The target was an HPt domain-containing protein from Myxococcota.

Target sequence: MSTTEESLFAQRAAAGALPYADLLAGRMAEIATALRDGRDQAALAALGDSTDDLEHFLRFLILIQDSVGERSPDQSLAVRDYHEHILGILEGLQPALGHADLVEVADTLEDDLAPSLRSYRDLDAAVQSALSPP

Starting binder sequence: SEKIKSFLEAIAGFPPDVRRAVLLALFELAIELGDEEFFLSLFSFVEFFSDDDKEELARLFKESVEYLKKKRNA

Structure prediction before any mutation:
């Protein structure tokens, strides 16, 4: 397979991150709504069910970062910064969950995590451009 | 290639609807490029699909074989 074909492959595969991020953002917003409605047990179960997908999404960003880095170091830094941003929000959730501060959990999911996942569309455009053949 | 393998392994873990859309797009890319080796490599990951997805992939595979036969004979 040629370098051009590998780049097109990586571009098509990386395109999956956008609908993945949007799906996860929707789940985070739904969980936040459930918490605000007092459906605490269902909301926390749904959040727990989402952790594997969130971690998997972050691991997929590392693959994207590596592929982008082969062609554009600047765009690779943008992917790394985004990955670190999402990870930082997830790390910030742990104390709120440990203290059962469900208002803080709902605020973080609705105001920080879901919007940050939805903002992947802007990074996706840069990733797609960086992986386009010349 | 190790890059292709890594991406396909990750795609196997996607939520089913996202995984289906990405893999269908990759099959379409392989047909557009006319690269038989690339096309056949995608079949190594068919085992990660539901029975319904496998039926859809079988239809795409059949269509792709017919397309590649026409291209080869043209």
């Amino acid at each position: 397979m040629s370098t051009t074909e590998e780049s097109l492959f990586a571009q098509r595969a990386a395109a999956g991150a956008l609908p993945y991020a949007d799906l996860l953002a929707g789940r985070m917003a739904e969980i936040a709504t459930a918490l605000r409605d007092g459906r605490d047990q269902a909301a926390l179960a749904a959040l727990g069910d989402s952790t594997d997908d969130l971690e998997h999404f972050l691991r997929f960003l590392i693959l994207i970062q590596d592929s982008v880095g082969e062609r554009s170091p600047d765009q690779s830094l943008a992917v790394r910064d985004y990955h670190e941003h999402i990870l930082g929000i997830l790390e910030g959730l742990q104390p709120a969950l440990g203290h059962a501060d469900l208002v803080e959990v709902a605020d973080t999911l609705e105001d920080d995590l879901a919007p940050s996942l939805r903002s992947y569309r802007d990074l996706d455009a840069a990733v797609q451009s960086a992986l386009s053949p010349p | 290639s190790e890059k292709i393998k890594s991406f396909l392994e990750a795609i196997a873990g996607f939520p089913p609807d996202v995984r289906r859309a990405v893999l269908l797009a990759l099959f379409e890319l392989a047909i557009e490029l006319g690269d038989e080796e690339f096309f056949l490599s995608l079949f190594s990951f068919v085992e990660f699909f539901s029975d319904d997805d496998k039926e859809e992939l079988a239809r795409l595979f059949k269509e792709s074989v017919e397309y590649l036969k026409k291209k080869r004979n043209a």

Every structure and effect reported here was predicted computationally rather than measured.

## Candidate 1

The binder substitutions L33F+F38L were predicted to strengthen binding. At the end of binder helix 2, L33 had touched only target E5, whereas the larger F33 also reached target T4 and L8. In helix 3, L38 kept the contacts of F38 with target M1 and F9. Binder A25 gained a backbone hydrogen bond and packing with target R12, and binder L29 gained contact with target E5. Broader coverage of the target's first helix may explain the gain, although neither substitution was tested alone. This candidate became the baseline.

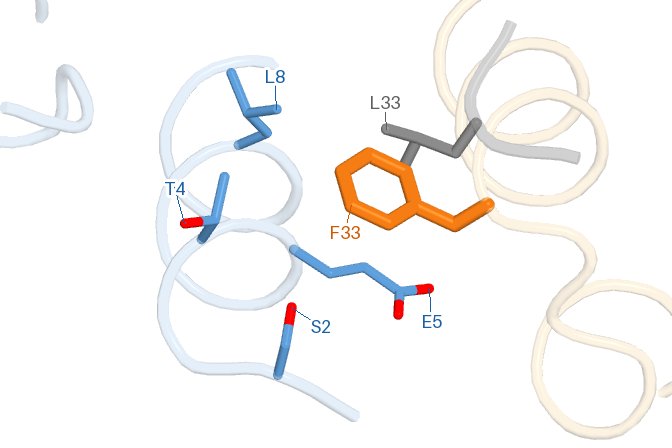
L33F beside target S2, T4, E5 and L8, with the old side chain in gray, the new one in orange and target residues in blue. The close-ups each come from a single predicted structure, whose polar contacts are dashed; the text follows the consensus of the predictions, so the two can differ.

## Candidate 2

After A25D+D35N, predicted binding remained comparable to the baseline, which was kept. Binder D25, in helix 2, contacted target R12 as alanine had, without forming a salt bridge. In the following loop, N35 replaced a like-charge pairing with target E5 by a hydrogen bond, while binder L29 lost its contact with E5. Relieving that apparent repulsion brought no net benefit in this pair.

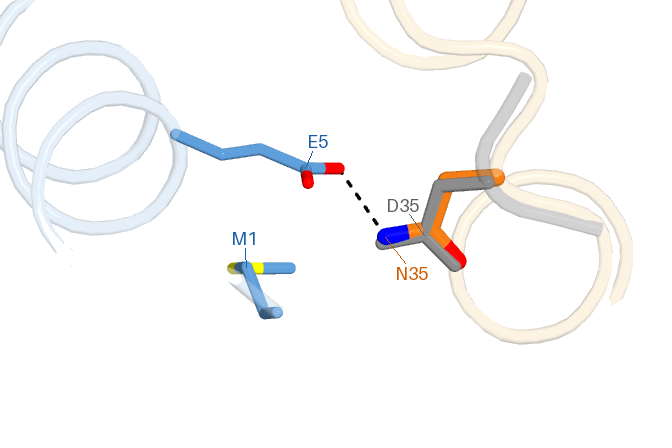
D35N beside target M1 and E5.

## Candidate 3

With L26R+L38F in place, the binder was predicted to fall far short of the baseline. No reliable complex was obtained, and the pair was dropped. Binder L26, in helix 2, had rested against target F9, and L38 against target M1 and F9. Since phenylalanine had occupied position 38 in the starting complex, the likelier cause was arginine at 26, which would bring a charge to a hydrophobic contact near the positive target R12.

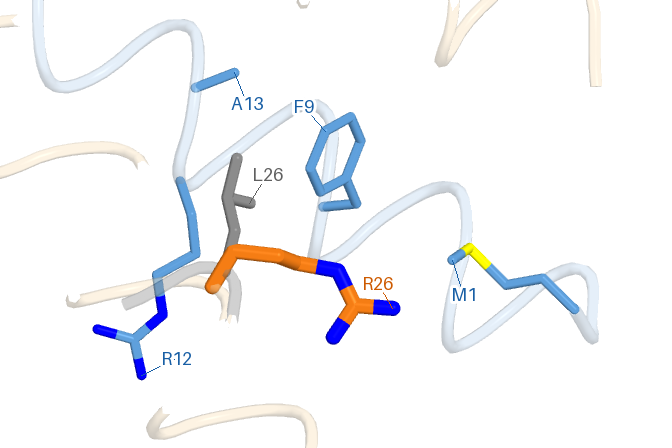
L26R with target M1, F9, R12 and A13.

## Candidate 4

P15D+A25Y was expected to bind far worse than the baseline and was discarded. Binder P15, in the loop after helix 1, had lain against target Y20 and L23. Aspartate kept L23 and formed a salt bridge with target R27, but lost Y20. Binder Y25 added nothing to alanine's contacts with target R12, and binder L29 lost target E5. Losing proline's rigidity and nonpolar surface may have outweighed the salt bridge, though the tyrosine could also have contributed.

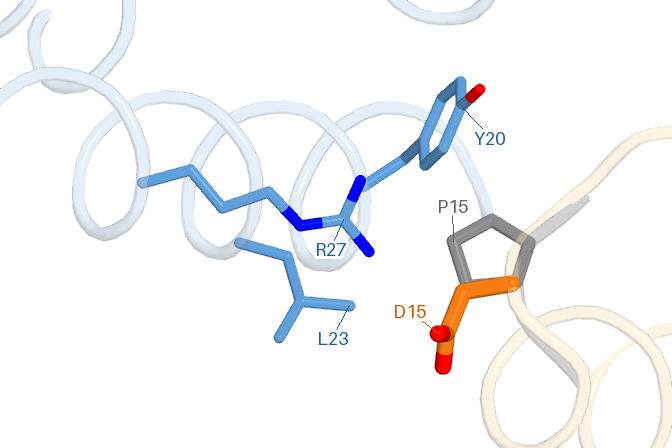
P15D with target Y20, L23 and R27.

## Candidate 5

The F7Y+V22E variant had a looser predicted grip than the baseline and was not kept. Binder F7, in helix 1, had sat among target F9, A13, F60, L63 and S67. Tyrosine stayed there, reached target A10, and hydrogen bonded to target S67 and the L63 backbone. In helix 2, V22 had only grazed target R12, A13 and G16, whereas E22 contacted A13 and hydrogen bonded to the G16 backbone. Binder I11, V18 and L29 each lost a contact. The new bonds may not have repaid the cost of burying polar groups on a largely nonpolar surface.

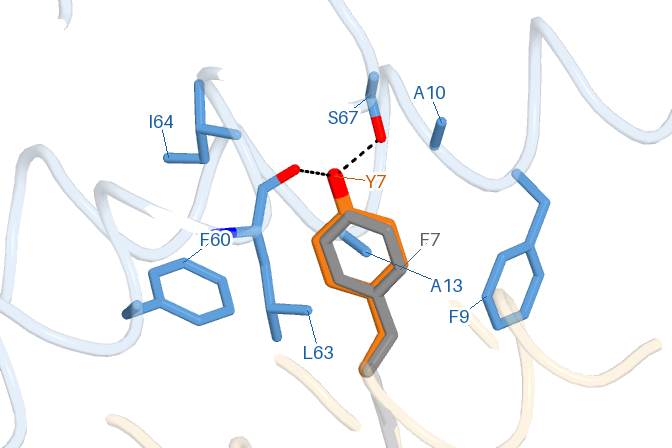
F7Y among target F9, A10, A13, F60, L63, I64 and S67.

## Candidate 6

F7L+F14L was expected to weaken binding greatly. It yielded no dependable binding arrangement, so the baseline stood. Binder F7 and the loop residue F14 had flanked target F60, with F14 also covering target G16, Y20 and H56. Leucine preserved hydrophobicity but offered a smaller surface and no flat ring, suggesting that at least one site needed more than nonpolar character.

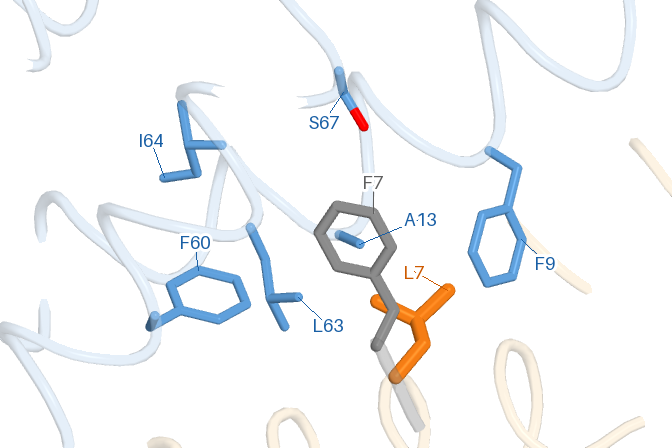
F7L, overlaid on the earlier design's pose, with target F9, A13, F60, L63, I64 and S67.

## Candidate 7

Predicted binding deteriorated sharply after P15L+L29Y. The binder could not be placed with confidence, and both substitutions were rejected. Binder P15 had met target Y20 and L23, while L29, in helix 2, had fitted among target E5, L8, F9 and R12. Leucine may have loosened the loop, or tyrosine may have crowded the site at 29.

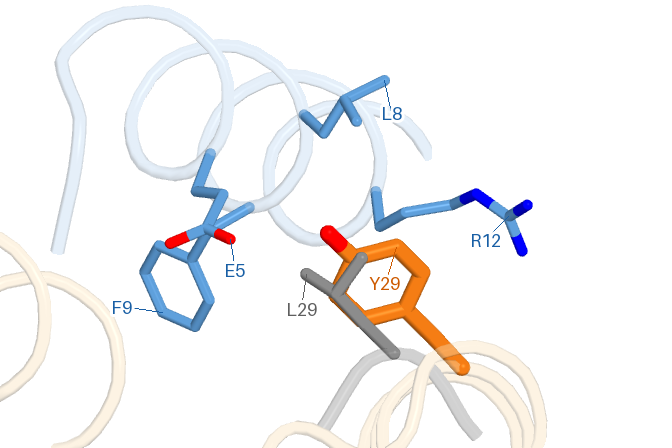
L29Y with target E5, L8, F9 and R12.

## Candidate 8

Carrying F33Y+L38R, the binder was predicted to underperform the baseline, which was retained. Binder Y33 kept target E5 and L8 but lost T4. Binder R38 still touched target M1 and F9, although it brought a charge to these nonpolar partners. Target R12 lost both its contact with binder L29 and a salt bridge with binder E32. The added polarity may have unsettled this end of the interface.

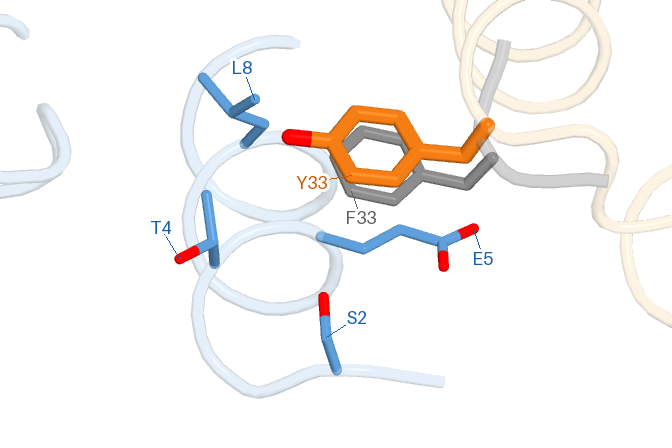
F33Y beside target S2, T4, E5 and L8.

## Candidate 9

F7W+F14Y was predicted to bind worse than the baseline and was set aside. Binder W7 added target A10, A14 and I64 to the contacts of phenylalanine, while losing S67. Binder Y14 hydrogen bonded to the backbone of target A13 and A17 but gave up H56. Binder S6 lost target L63, and binder L8 lost target F9. The larger rings may have displaced helix 1 enough to offset their new contacts.

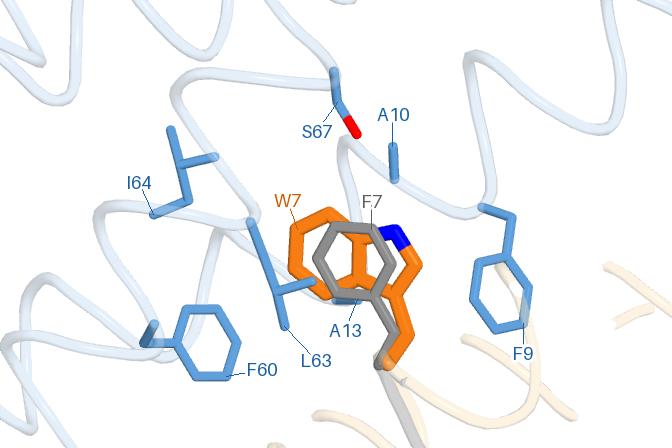
F7W among target F9, A10, A13, F60, L63, I64 and S67.

## Candidate 10

The modelled grip of K3Y+V46S was tighter than that of the baseline. Near the start of binder helix 1, K3 had formed a salt bridge with target E70. Tyrosine instead laid its ring against target F9 and hydrogen bonded to target S67. Binder position 46, in helix 3, made no persistent target contact as either valine or serine. Tyrosine's mix of aromatic packing and polar bonding was the more direct explanation, but an indirect effect of V46S could not be excluded. This candidate became the new baseline.

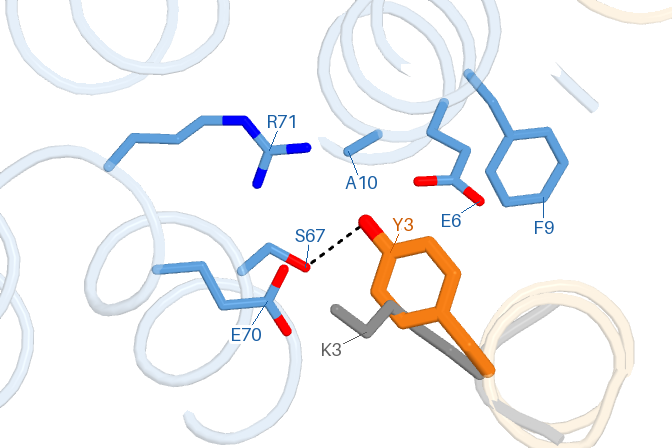
K3Y with target E6, F9, A10, S67, E70 and R71.

## Candidate 11

A10R+F14R was predicted to weaken binding severely. It gave no credible complex and was abandoned. Binder A10, in helix 1, had sat against target F60 and made a backbone hydrogen bond to target H56, next to the patch covered by binder F14. Two long, charged side chains were probably ill suited to this closely packed, aromatic surface.

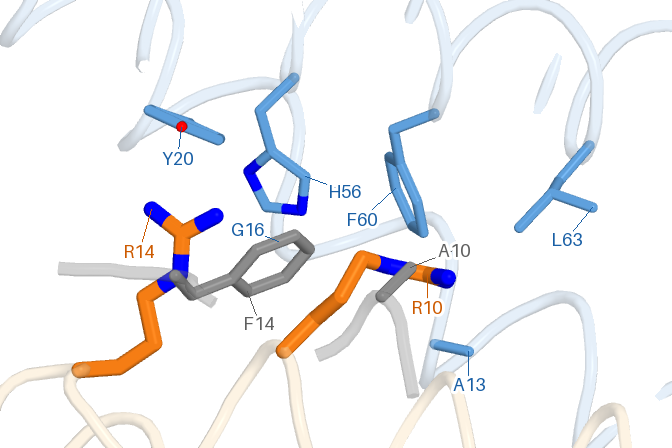
A10R and F14R, overlaid on the earlier design's pose, with target A13, G16, Y20, H56, F60 and L63.

## Candidate 12

Computed binding declined after D17E+L60A, so the baseline stayed. Neither binder position, 17 in helix 2 or 60 in helix 4, touched the target consistently before or after substitution. The contacts did not explain the result, although shortening the leucine might have disturbed the binder's own fold.

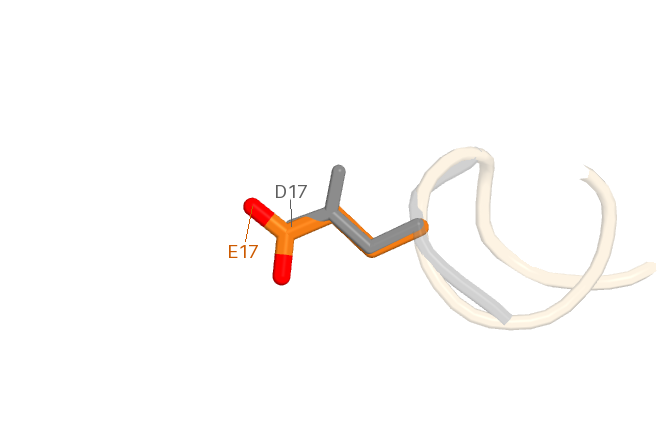
D17E, with no target residue close enough to be drawn.

## Candidate 13

With I4S+V22L, the binder fell below the baseline in prediction, and the pair was not adopted. In binder helix 1, I4 had packed against target M1 and F9, whereas the small, polar serine kept only F9. Binder L22 reached target A13 and G16 more fully than valine had, but binder V18 lost G16 and A25 lost its packing on target R12. New contacts from binder Y3 to target D66 and E70, and from binder F7 to target A10, apparently did not compensate.

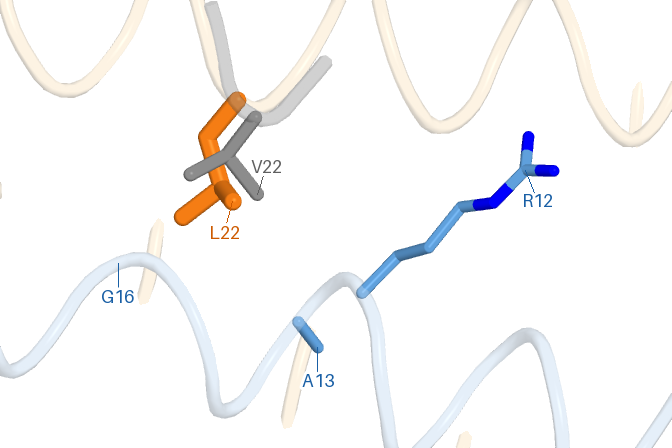
V22L beside target R12, A13 and G16.

## Candidate 14

F7W+V18S was expected to be a poorer binder than the baseline and was rejected. Binder W7 again extended to target A10, A14 and I64. Early in helix 2, binder V18 had covered target G16 and P19, but serine only brushed P19. The loss could have reflected that missing nonpolar cover, excess bulk at position 7, or both.

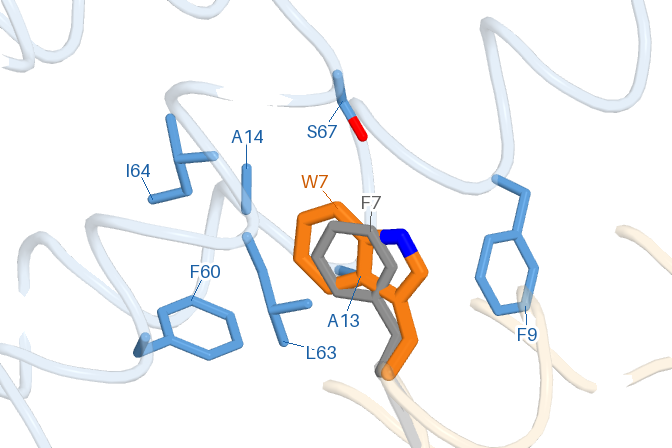
F7W among target F9, A13, A14, F60, L63, I64 and S67.

## Candidate 15

F7M+I11H had a far looser predicted grip than the baseline. Its placement on the target was uncertain, and it was not carried forward. Methionine replaced binder F7's rigid ring among target F9, A13, F60 and L63 with a flexible chain. One turn along helix 1, histidine introduced polarity where binder I11 had met target A13. Either could have undermined this hydrophobic cluster.

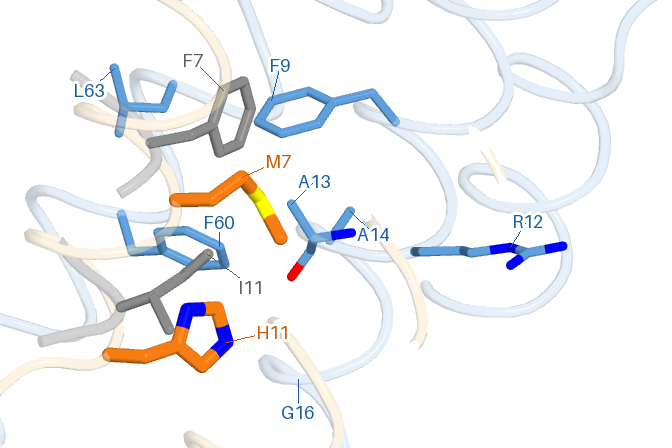
F7M and I11H, overlaid on the earlier design's pose, with target F9, R12, A13, A14, G16, F60 and L63.

## Candidate 16

V22I+L29F was expected to weaken binding substantially, and the baseline was kept. Binder I22 packed against target G16, which valine had only skimmed, and F29 retained leucine's partners, target E5, L8, F9 and R12. Binder Y3 gained target E6, and binder F7 gained target A10. These contacts did not account for the large decline, though the extra bulk may have strained the fit of helix 2.

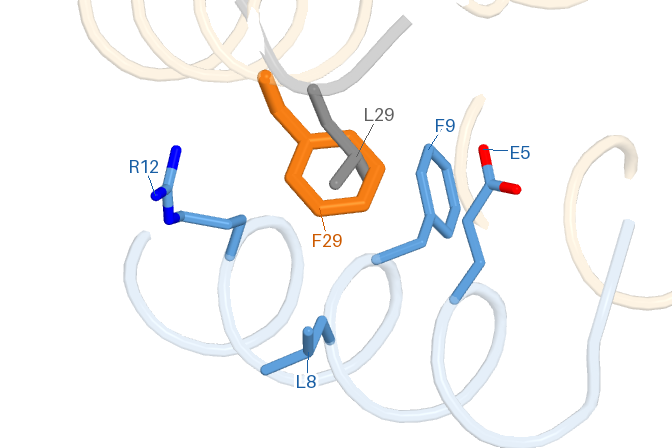
L29F with target E5, L8, F9 and R12.

## Final design

The best design was candidate 10, carrying K3Y+L33F+F38L+V46S. It was predicted to bind far better than the starting binder, with a confidently modelled interface.

Final binder sequence: SEYIKSFLEAIAGFPPDVRRAVLLALFELAIEFGDEELFLSLFSFSEFFSDDDKEELARLFKESVEYLKKKRNA

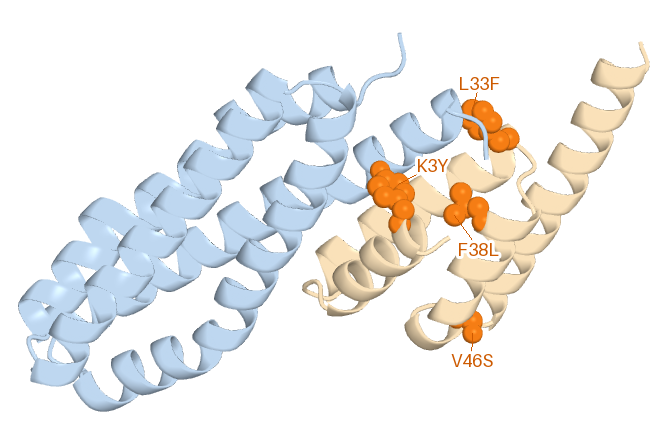
The final complex, with the target in pale blue, the binder in pale orange and side chains that differ from the start as orange spheres.

## What the target favored

The predictions favored broad hydrophobic coverage of the target's first helix and the adjacent surface around target F60. Target F9 was the hub, contacted by binder Y3, I4, F7, L8, L26, L29 and L38. Binder F7 and F14 fared best as phenylalanines, with a small A10 and a nonpolar I11 between them, and P15 and V18 covering target P19, Y20 and L23. Along helix 2, the preferred set was a compact V22, leucines at 26 and 29, and A25 and E32 engaging target R12. Both gains included a new aromatic residue at an edge of the interface: F33 against target E5 and L8, and Y3 against target F9 and S67.

The predictions disfavored candidates that put charged or polar groups into nonpolar contacts, replaced P15, resized F7, or enlarged positions 22 and 29. Extra hydrogen bonds, salt bridges or contacts did not by themselves signal improvement. Because substitutions always came in pairs, these preferences for individual positions remained inferences.